The surface this binder covers has two parts: a stretch of beta strands and loops, where exposed backbone runs beside hydrophobic side chains, and a neighbouring group of helices that mixes aromatic and charged residues. It belongs to a DUF4145 domain-containing protein from the Parcubacteria group.

Here is the target: MKDKNNKNKKEKKILSQIKLKYFTVPKNGQDNFICFQCKKRSTKIGSGNMRVSPPEIRCEDCAIKNYAVEEGLDSLSVAASRRRRIFDISYLFQEMVIDRILKEEDKTYKNLSGEEYERAIEIASEMWNDNRVISKEEKWYIEETPSQKEIEEVFNEILDGIFLHRVEVLK

And here is our starting minibinder, 83 residues long: MKAEPILNLETKDITINIIQDDGKRDTIHLEPKKGKLFIESDMSKEEIIDLIRDIILLVPKDLKDLRRSLFKLIFFVKQWEPQ

The two are predicted to dock like this:
């Protein structure tokens, strides 16, 4: 039985590193670029692909719209807030807290107001400041480099313990 | 500025080589298994974190190992104490 794609086998044999040759990083908020998607001038980087020629850069507005569609979100303000925070491990924890709060309240991101979302973020921020989460996070980066899946599994264990005794968080 | 992220797939070491607009060369290098972070740059901690976030936005989504390593790098930089 062939276990894997011949392309992957060839890539494993050759690849000892992943390297993106020098690419221009526009100064976010200052440098102008033309959005690949809407064709308008922007200074706000949303997403890109600097491996192709010519480079593809999407503005923040288009990235937010695409994110809302991908995540099934009706509110662009919720989509914008959530997207801005996905690039920090503390925000991954916050998103996982929010998901549990929504399940307990029988809500979804589709029915969530911006005010409800900001309140859920405040609750999640208080839980993040728990020293147990900070201590485990420090240990991870000193001793090993966990995958995002490993981080999520540990966060789920922590949250299972916290939520065992919680009742109706958003009221 | 220009950036060149490099991930060593065997060690998981991540390097960002940087050419500033004035031609000055900066380096951000993490050896995560050894817990060693090296930064040769005049940029502030916040500027470095913002740069790494912008690089993550510009890296193709299918390069998952590189994106994951850049997320880890942000975490180490946040805890870095400049000398």
């Amino acid at each position: 039985m062939k276990d894997k794609n011949n392309k992957n086998k060839k890539e494993k044999k050759i690849l000892s590193q992943i390297k993106l040759k020098y690419f221009t990083v526009p100064k976010n908020g200052q440098d102008n670029f033309i959005c690949f998607q809407c064709k308008k001038r922007s200074t706000k980087i949303g997403s890109g692909n600097m491996r192709v020629s010519p480079p593809e850069i999407r503005c923040e507005d288009c990235a937010i719209k695409n994110y809302a569609v991908e995540e099934g979100l009706d509110s662009l303000s919720v989509a914008a807030s959530r997207r801005r925070r996905i690039f920090d491990i503390s925000y991954l924890f916050q998103e996982m807290v929010i998901d549990r709060i929504l399940k307990e309240e029988d809500k979804t991101y589709k029915n969530l107001s911006g005010e409800e979302y900001e309140r859920a973020i405040e609750i999640a921020s208080e839980m993040w400041n728990d020293n147990r989460v900070i201590s485990k996070e420090e240990k991870w980066y000193i001793e090993e480099t966990p995958s995002q899946k490993e981080i999520e599994e540990v966060f789920n264990e922590i949250l299972d313990g916290i939520f065992l005794h919680r009742v109706e968080v958003l009221k | 500025m220009k950036a060149e992220p490099i991930l060593n797939l065997e060690t998981k070491d991540i390097t960002i080589n940087i050419i500033q607009d004035d031609g000055k060369r900066d380096t951000i290098h993490l050896e995560p298994k050894k817990g060693k972070l090296f930064i040769e740059s005049d940029m502030s901690k916040e500027e470095i974190i913002d740069l790494i976030r912008d690089i993550i936005l510009l890296v193709p989504k299918d390069l998952k190992d590189l994106r994951r390593s850049l997320f880890k790098l942000i975490f180490f930089v946040k805890q870095w104490e400049p000398q």

Every structure and binding effect we discuss comes from prediction, and none from measurement. Each mutant is made from the best design so far, which we call the parent.

## Mutant 1

We begin with Asn17Val, Asp62Glu and Lys72Ile. Asn17 rests on the target's Tyr22, Asp62 forms a salt bridge with its Arg51, and Lys72 has no stable partner.

Relative to the parent, this mutant is predicted to bind far worse. Ile72 finds the target's Tyr117 and Ile121, but Val17 only grazes Tyr22 and Glu62 loses the bridge. Keeping the charge may not be enough when the side chain grows longer.

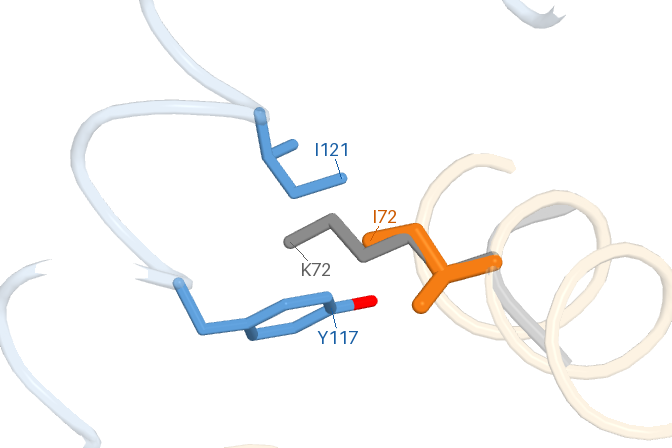
Lys72Ile near target Tyr117 and Ile121, with the old side chain gray, the new one orange and target residues blue. Each close-up shows one of several predicted models, with close polar atoms joined by dashes; only those that persist from model to model count as bonds in the text.

## Mutant 2

Next come Leu58Ala and Asp62Thr. Leu58, in the first helix, nestles among the target's Phe23, Val25, Ile45, Met50 and Ile57, while Asp62 pairs with its Arg51.

The prediction labels these changes strongly affinity-reducing, and no reliable bound arrangement emerges. Alanine is presumably too small to fill that hydrophobic site, though threonine also removes the bridging charge.

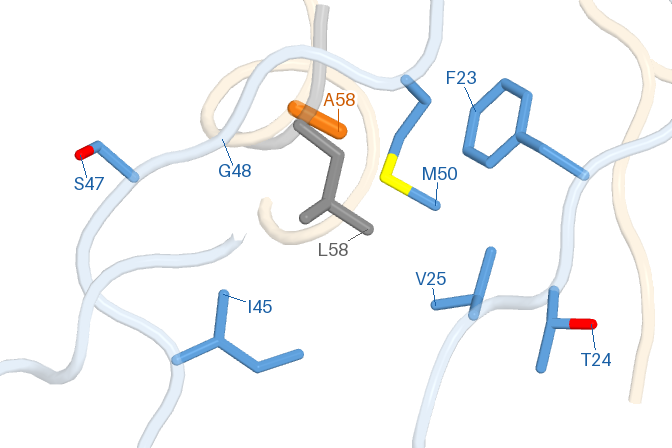
Leu58Ala, overlaid on the parent's pose among target Phe23, Val25, Ile45 and Met50.

## Mutant 3

Now take Ile19Phe and Arg68Trp. Ile19, on the second strand, lies against the target's Tyr22, and Arg68, in the second helix, has no lasting contact.

This is expected to be a far worse binder, and it cannot be placed with confidence. The bulky rings might crowd the interface or disturb the fold, but we have no contacts to tell us.

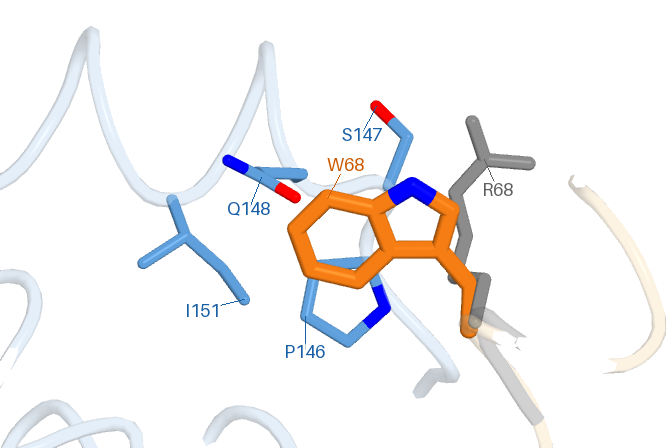
Arg68Trp, overlaid on the parent's pose near target Pro146, Ser147, Gln148 and Ile151.

## Mutant 4

Here we have Ala3Val, Pro5Leu and Gly35Lys. On the first strand, Ala3 and Pro5 make backbone hydrogen bonds to the target's Phe23 and Leu20 respectively, and the proline leans on both. Gly35, on the fourth strand, has no regular partner.

Predicted affinity increases, and this becomes the parent. The backbone bonds survive, Val3 adds packing against the target's Phe23 and Val25, and Leu5 covers its Leu20 and Phe23. Lys35 hydrogen-bonds to the target backbone at Tyr109 and Leu112. Larger hydrophobic side chains plausibly reinforce the strand pairing, although we cannot credit any single change.

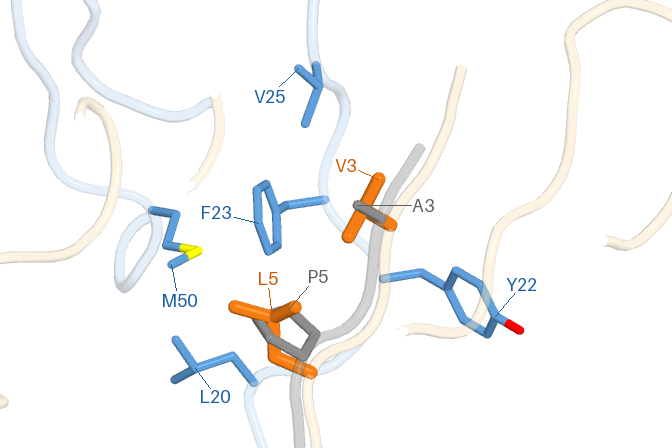
Pro5Leu and Ala3Val beside target Leu20, Tyr22, Phe23, Val25 and Met50.

## Mutant 5

In the helices, consider Ile55Arg, Leu66Val and Lys72Tyr. Ile55 brushes the target's Met50 and Leu66 touches its Leu20. In this parent, Lys72 bridges to the target's Glu118 and rests on its Ile121.

Carrying these changes, the binder is expected to bind far worse than the parent, and its position becomes uncertain. A charge in hydrophobic surroundings, reduced packing and a lost salt bridge could all contribute.

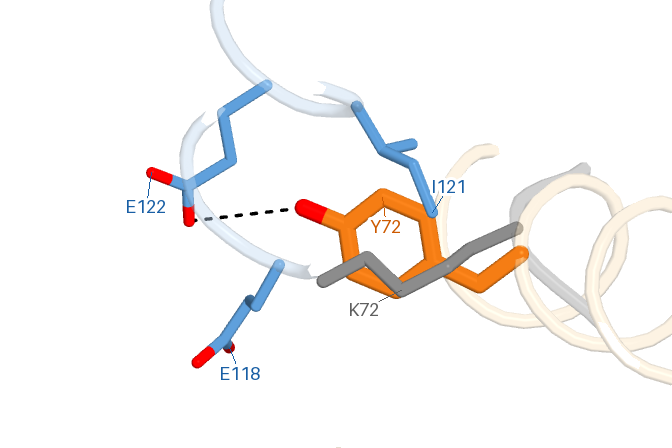
Lys72Tyr near target Glu118, Ile121 and Glu122.

## Mutant 6

This mutant combines Lys35Thr, Asp54Ser and Leu66Phe. Lys35 holds the target backbone at Tyr109 and Leu112, Asp54 hydrogen-bonds to the target's Asn28, and Leu66 meets its Leu20.

Compared with the parent, it is predicted to bind about the same, so we keep the parent. Thr35 lets go and Ser54 only skims the surface, while Phe66 reaches the target's Ile18 as well as Leu20. Either the added packing offsets the lost hydrogen bonds, or those bonds may be worth little.

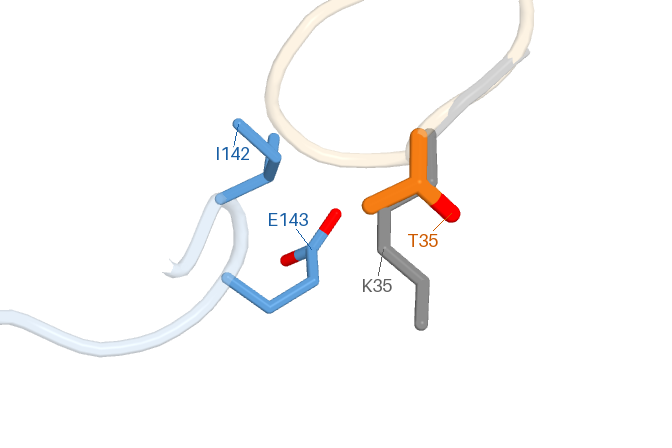
Lys35Thr, shown in the mutant's pose with target Ile142 and Glu143.

## Mutant 7

Asp21Trp and Leu63Glu both fall in loops. Asp21 sits near a like charge, the target's Asp31, and Leu63 lies along its Arg51.

The pair is predicted to be affinity-reducing. Yet the repulsion disappears, and Glu63 gains a salt bridge to Arg51. Trp21 finds no partner, and the binder's Asp54 and Leu58 slip off the target's Ile45, so lost packing may outweigh the better charge pairing.

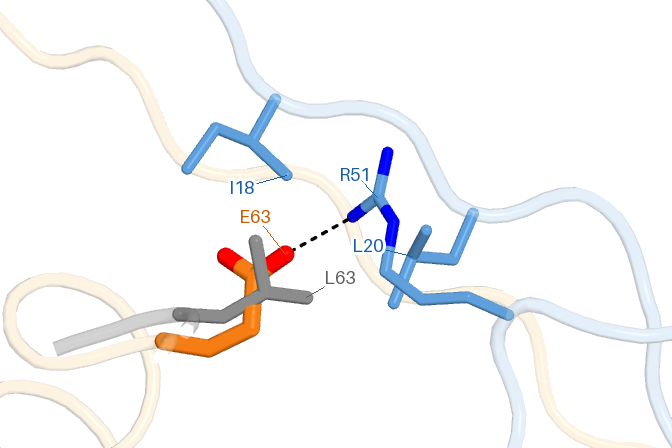
Leu63Glu beside target Ile18, Leu20 and Arg51.

## Mutant 8

We turn to Val3Ala, Arg53Lys and Asp54Asn. Val3 covers the target's Phe23 and Val25. In the first helix, Arg53 bridges to the target's Asp88 and hydrogen-bonds to its Tyr91, and Asp54 bonds to its Asn28.

The computed result is a worse binder. Ala3 keeps just its backbone bond, Lys53 trades arginine's partners for the target's Phe87, and Asn54 still holds Asn28. Valine's bulk and arginine's broad hydrogen-bonding tip are both plausible losses.

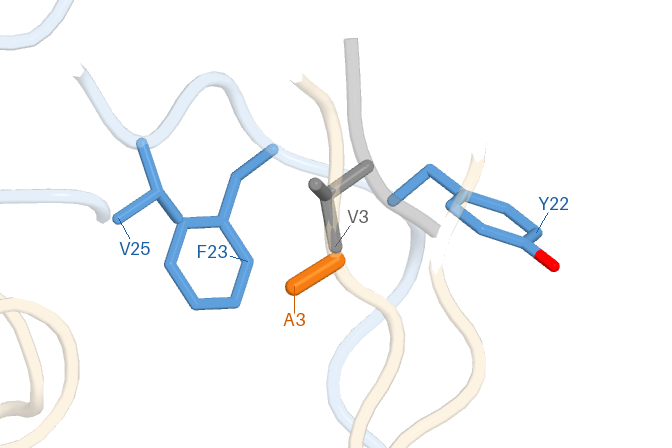
Val3Ala beside target Tyr22, Phe23 and Val25.

## Mutant 9

What about Lys2Glu and Leu9Glu? Lys2 rests on the target's Tyr22. Leu9, just past the first strand, lies over the target's Ser16, Gln17 and Ile18.

With the parent as reference, computed affinity decreases sharply. The glutamates keep most of those contacts, though the binder's Asp54 releases the target's Asn28. The contacts hardly explain so large a drop; the cost of stripping water from a charge beside Ile18 is one possibility.

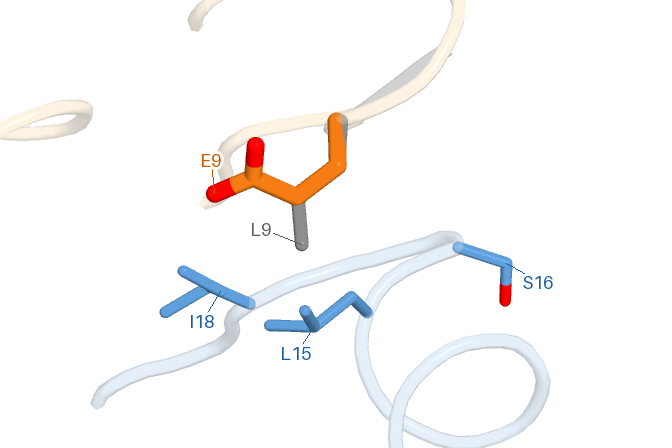
Leu9Glu near target Leu15, Ser16 and Ile18.

## Mutant 10

Next are Leu5Asp and Lys35Ser. Leu5 sits against the target's Leu20 and Phe23, and Lys35 reaches its backbone at Tyr109 and Leu112.

With these changes, the binder is predicted to bind far worse than the parent, and we get no trustworthy complex. Mutant 6 tolerates losing Lys35, so suspicion falls on aspartate, a short, charged residue facing a hydrophobic patch.

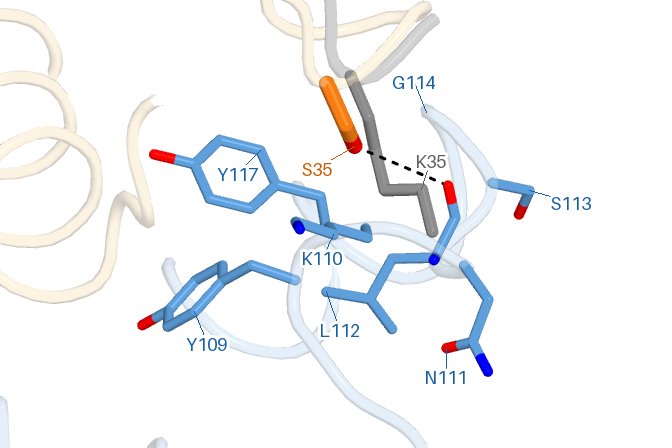
Lys35Ser near the target segment from Tyr109 to Gly114, along with Tyr117.

## Mutant 11

Now we pair Asn17Lys with Leu58Glu. Asn17 touches the target's Tyr22, while Leu58 fits against its Val25, Ile45 and Ile57 and shares a backbone hydrogen bond with its Met50.

Relative to the parent, this mutant is expected to bind far worse, with no dependable placement. Burying a carboxylate in the leucine's site is likely to be costly, although Lys17 may add to the damage.

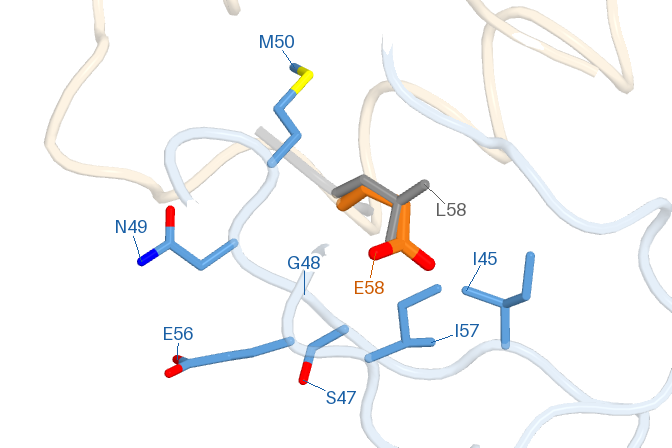
Leu58Glu, overlaid on the parent's pose near target Ile45, Met50, Glu56 and Ile57.

## Mutant 12

Met1Phe comes with Asn17Ile. Met1 pairs its backbone with the target's Val25 and touches its Lys27, and Asn17 meets its Tyr22.

We can annotate the modelled effect of this combination as affinity-reducing. Phe1 adds packing on Val25, but Ile17 leaves Tyr22, and the binder's Val3 and Leu5 lose their packing on the target's Val25 and Phe23 respectively. The ring may gain its contact at its neighbours' expense.

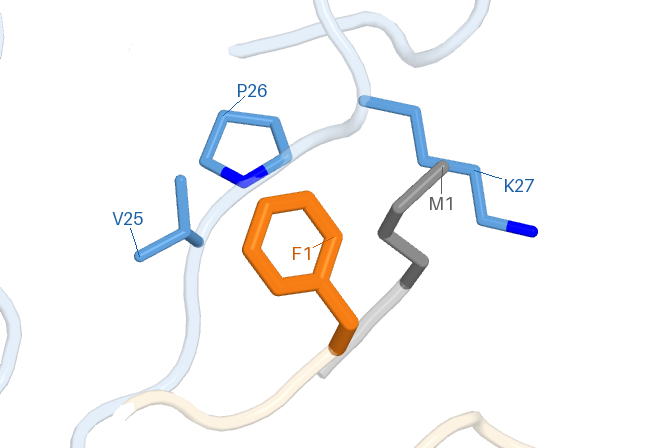
Met1Phe beside target Val25, Pro26 and Lys27.

## Mutant 13

Consider Lys2Arg, Leu5Lys and Arg53Tyr. Lys2 contacts the target's Tyr22, Leu5 its Leu20 and Phe23, and Arg53 its Asp88 and Tyr91.

Here the predicted result is a far worse binder. Arg2 stays on Tyr22, and Lys5 keeps leucine's partners and adds the target's Met50, but brings a charge among them. Tyr53 touches Tyr91 without bridging to Asp88. Together with mutant 10, this suggests that position 5 dislikes charge of either sign.

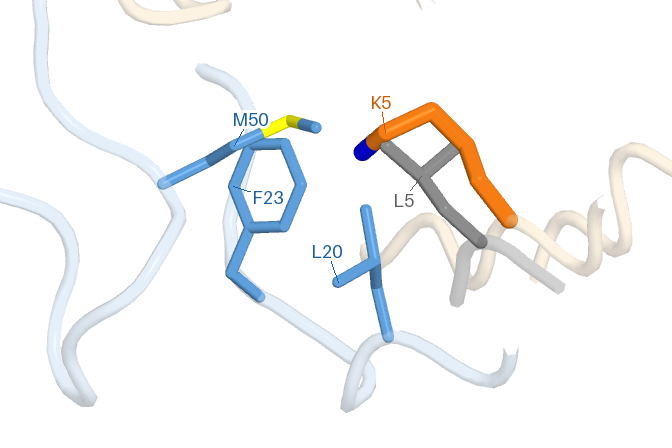
Leu5Lys among target Leu20, Phe23 and Met50.

## Mutant 14

The changes here are Leu7Glu, Arg25Lys and Asp62Val. Leu7, on the first strand, meets the target's Ile18 through both backbone and side chain. Arg25 grazes the target's Tyr22, and Asp62 bridges to its Arg51.

Modelled affinity falls below the parent's. Glu7 retains only the backbone bond, and neither Lys25 nor Val62 holds a contact. The missing hydrophobic packing and salt bridge are the likely costs.

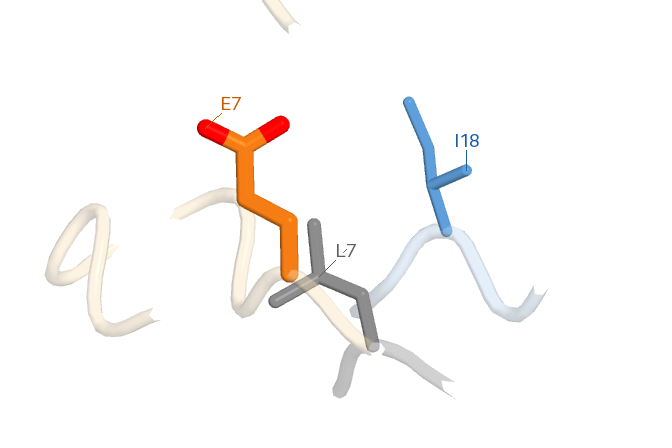
Leu7Glu beside target Ile18.

## Mutant 15

Glu4Asp and Val59Leu each alter a side chain by one carbon. Glu4 bridges to the target's Lys19 and lies against its Lys21 and Tyr22. Val59, just after the first helix, touches the target's Met50.

Carrying both, the binder is expected to bind worse than the parent. Asp4 bonds to the backbone of Tyr22 but loses Lys19, and Leu59 only brushes the target's Leu20 and Gly48. Aspartate seems too short for the bridge, and leucine may fit less snugly.

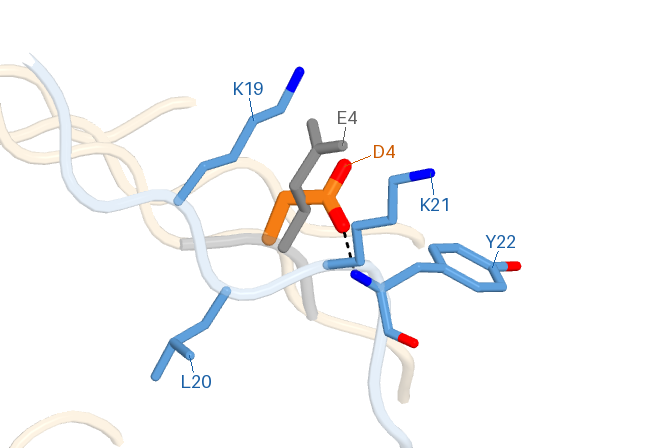
Glu4Asp beside target Lys19, Leu20, Lys21 and Tyr22.

## Mutant 16

In the second helix we have Phe71Tyr and Gln79Lys. Phe71 rests on the target's Phe87, while Gln79 has no consistent partner.

Relative to the parent, this mutant is predicted to bind better, and we carry it forward. Tyr71 keeps Phe87 and adds the target's Tyr91, through packing and a hydrogen bond from its own backbone. Lys79 lies against the target's Tyr109. Broader contact with the helical region may explain the gain, but we cannot separate the changes or credit the new hydroxyl.

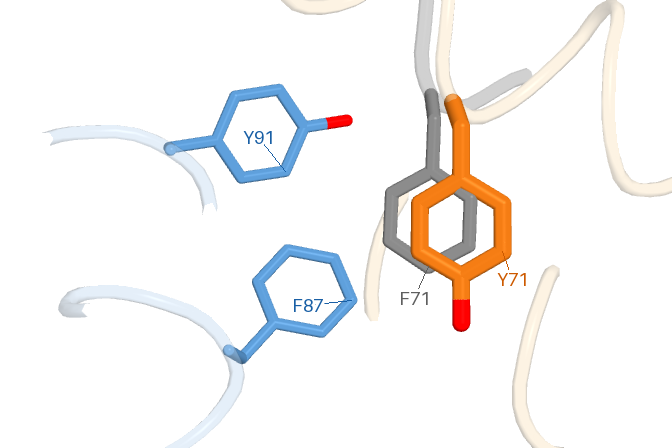
Phe71Tyr beside target Phe87 and Tyr91.

## Mutant 17

Now come Leu58Glu, Leu63Asn and Asp65Val. Leu58 contacts the target's Val25 and Ile57, Leu63 lies on its Leu20 and Arg51, and Asp65 scarcely reaches its Ile18.

The predicted verdict is strongly affinity-reducing, and the bound geometry is unresolved. As in mutant 11, a charge at position 58 is a likely cause, perhaps compounded by making position 63 polar.

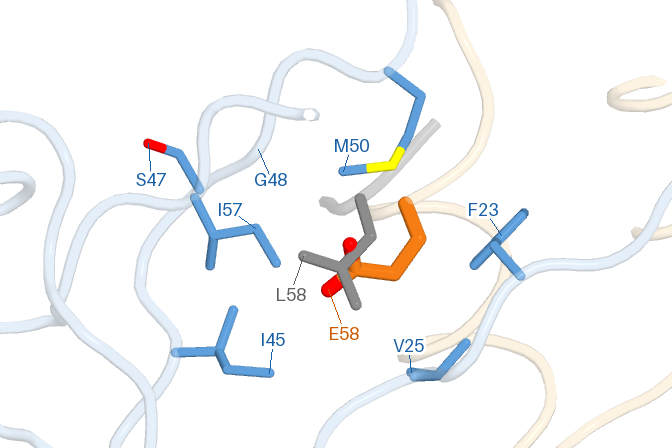
Leu58Glu among target Phe23, Val25, Ile45, Met50 and Ile57.

## Mutant 18

Take Lys35Arg, Pro60Ile and Phe75Tyr. Lys35 bonds to the target backbone at Tyr109 and Leu112, and the loop residue Pro60 rests on the target's Asn49 and Arg51. Phe75, in the second helix, sits among the target's Tyr91, Gln94, Glu95, Ile98 and Ile121.

This is expected to be a far worse binder. None of the new residues keeps a stable contact, and the binder's Tyr71 loses its hydrogen bond to Tyr91. The hydroxyl may not fit the phenylalanine's site, or losing proline may reshape the loop.

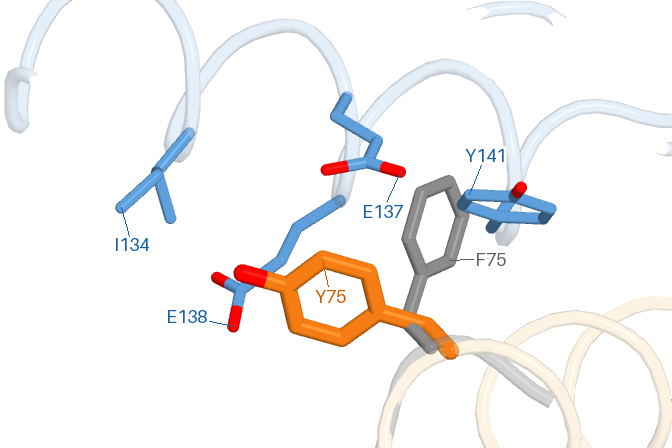
Phe75Tyr, shown in the mutant's pose with target Ile134, Glu137, Glu138 and Tyr141.

## What this target wants

The best design is mutant 16, which carries Ala3Val, Pro5Leu, Gly35Lys, Phe71Tyr and Gln79Lys. It is predicted to bind far better than the start, through a confidently modelled interface.

Here is its sequence: MKVELILNLETKDITINIIQDDGKRDTIHLEPKKKKLFIESDMSKEEIIDLIRDIILLVPKDLKDLRRSLYKLIFFVKKWEPQ

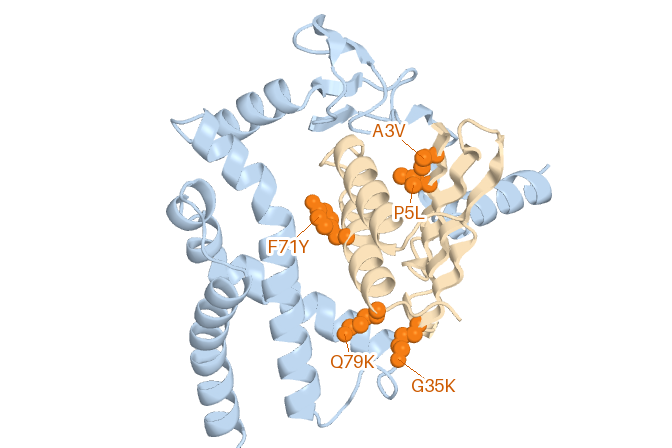
The final complex, with the target pale blue, the binder pale orange and side chains that differ from the start as orange spheres.

Because the changes come in groups, our lessons about single positions are inferences. The predictions favor a first strand that pairs with the target's backbone between Ser16 and Val25. The binder's Val3, Leu5 and Leu7, followed by Leu9, supply hydrophobic cover, while Glu4 has the length to reach the target's Lys19.

In the middle of the binder, the predictions favor leucine at 58 to fill a hydrophobic site, with Val59, Pro60 and Leu63 packing nearby. Arg53 and Asp62 provide opposite charges for the target's Asp88 and Arg51. Against the target's helices, the predictions favor aromatic residues at 71 and 75, with lysines at 35, 72 and 79 reaching the surrounding surface, although Lys35 appears replaceable.

The things to avoid are charges at the hydrophobic positions, especially 5 and 58, and a small side chain at 58. Even swaps that preserve charge deserve caution, because at positions 4, 53 and 62 they lose the modelled salt bridge.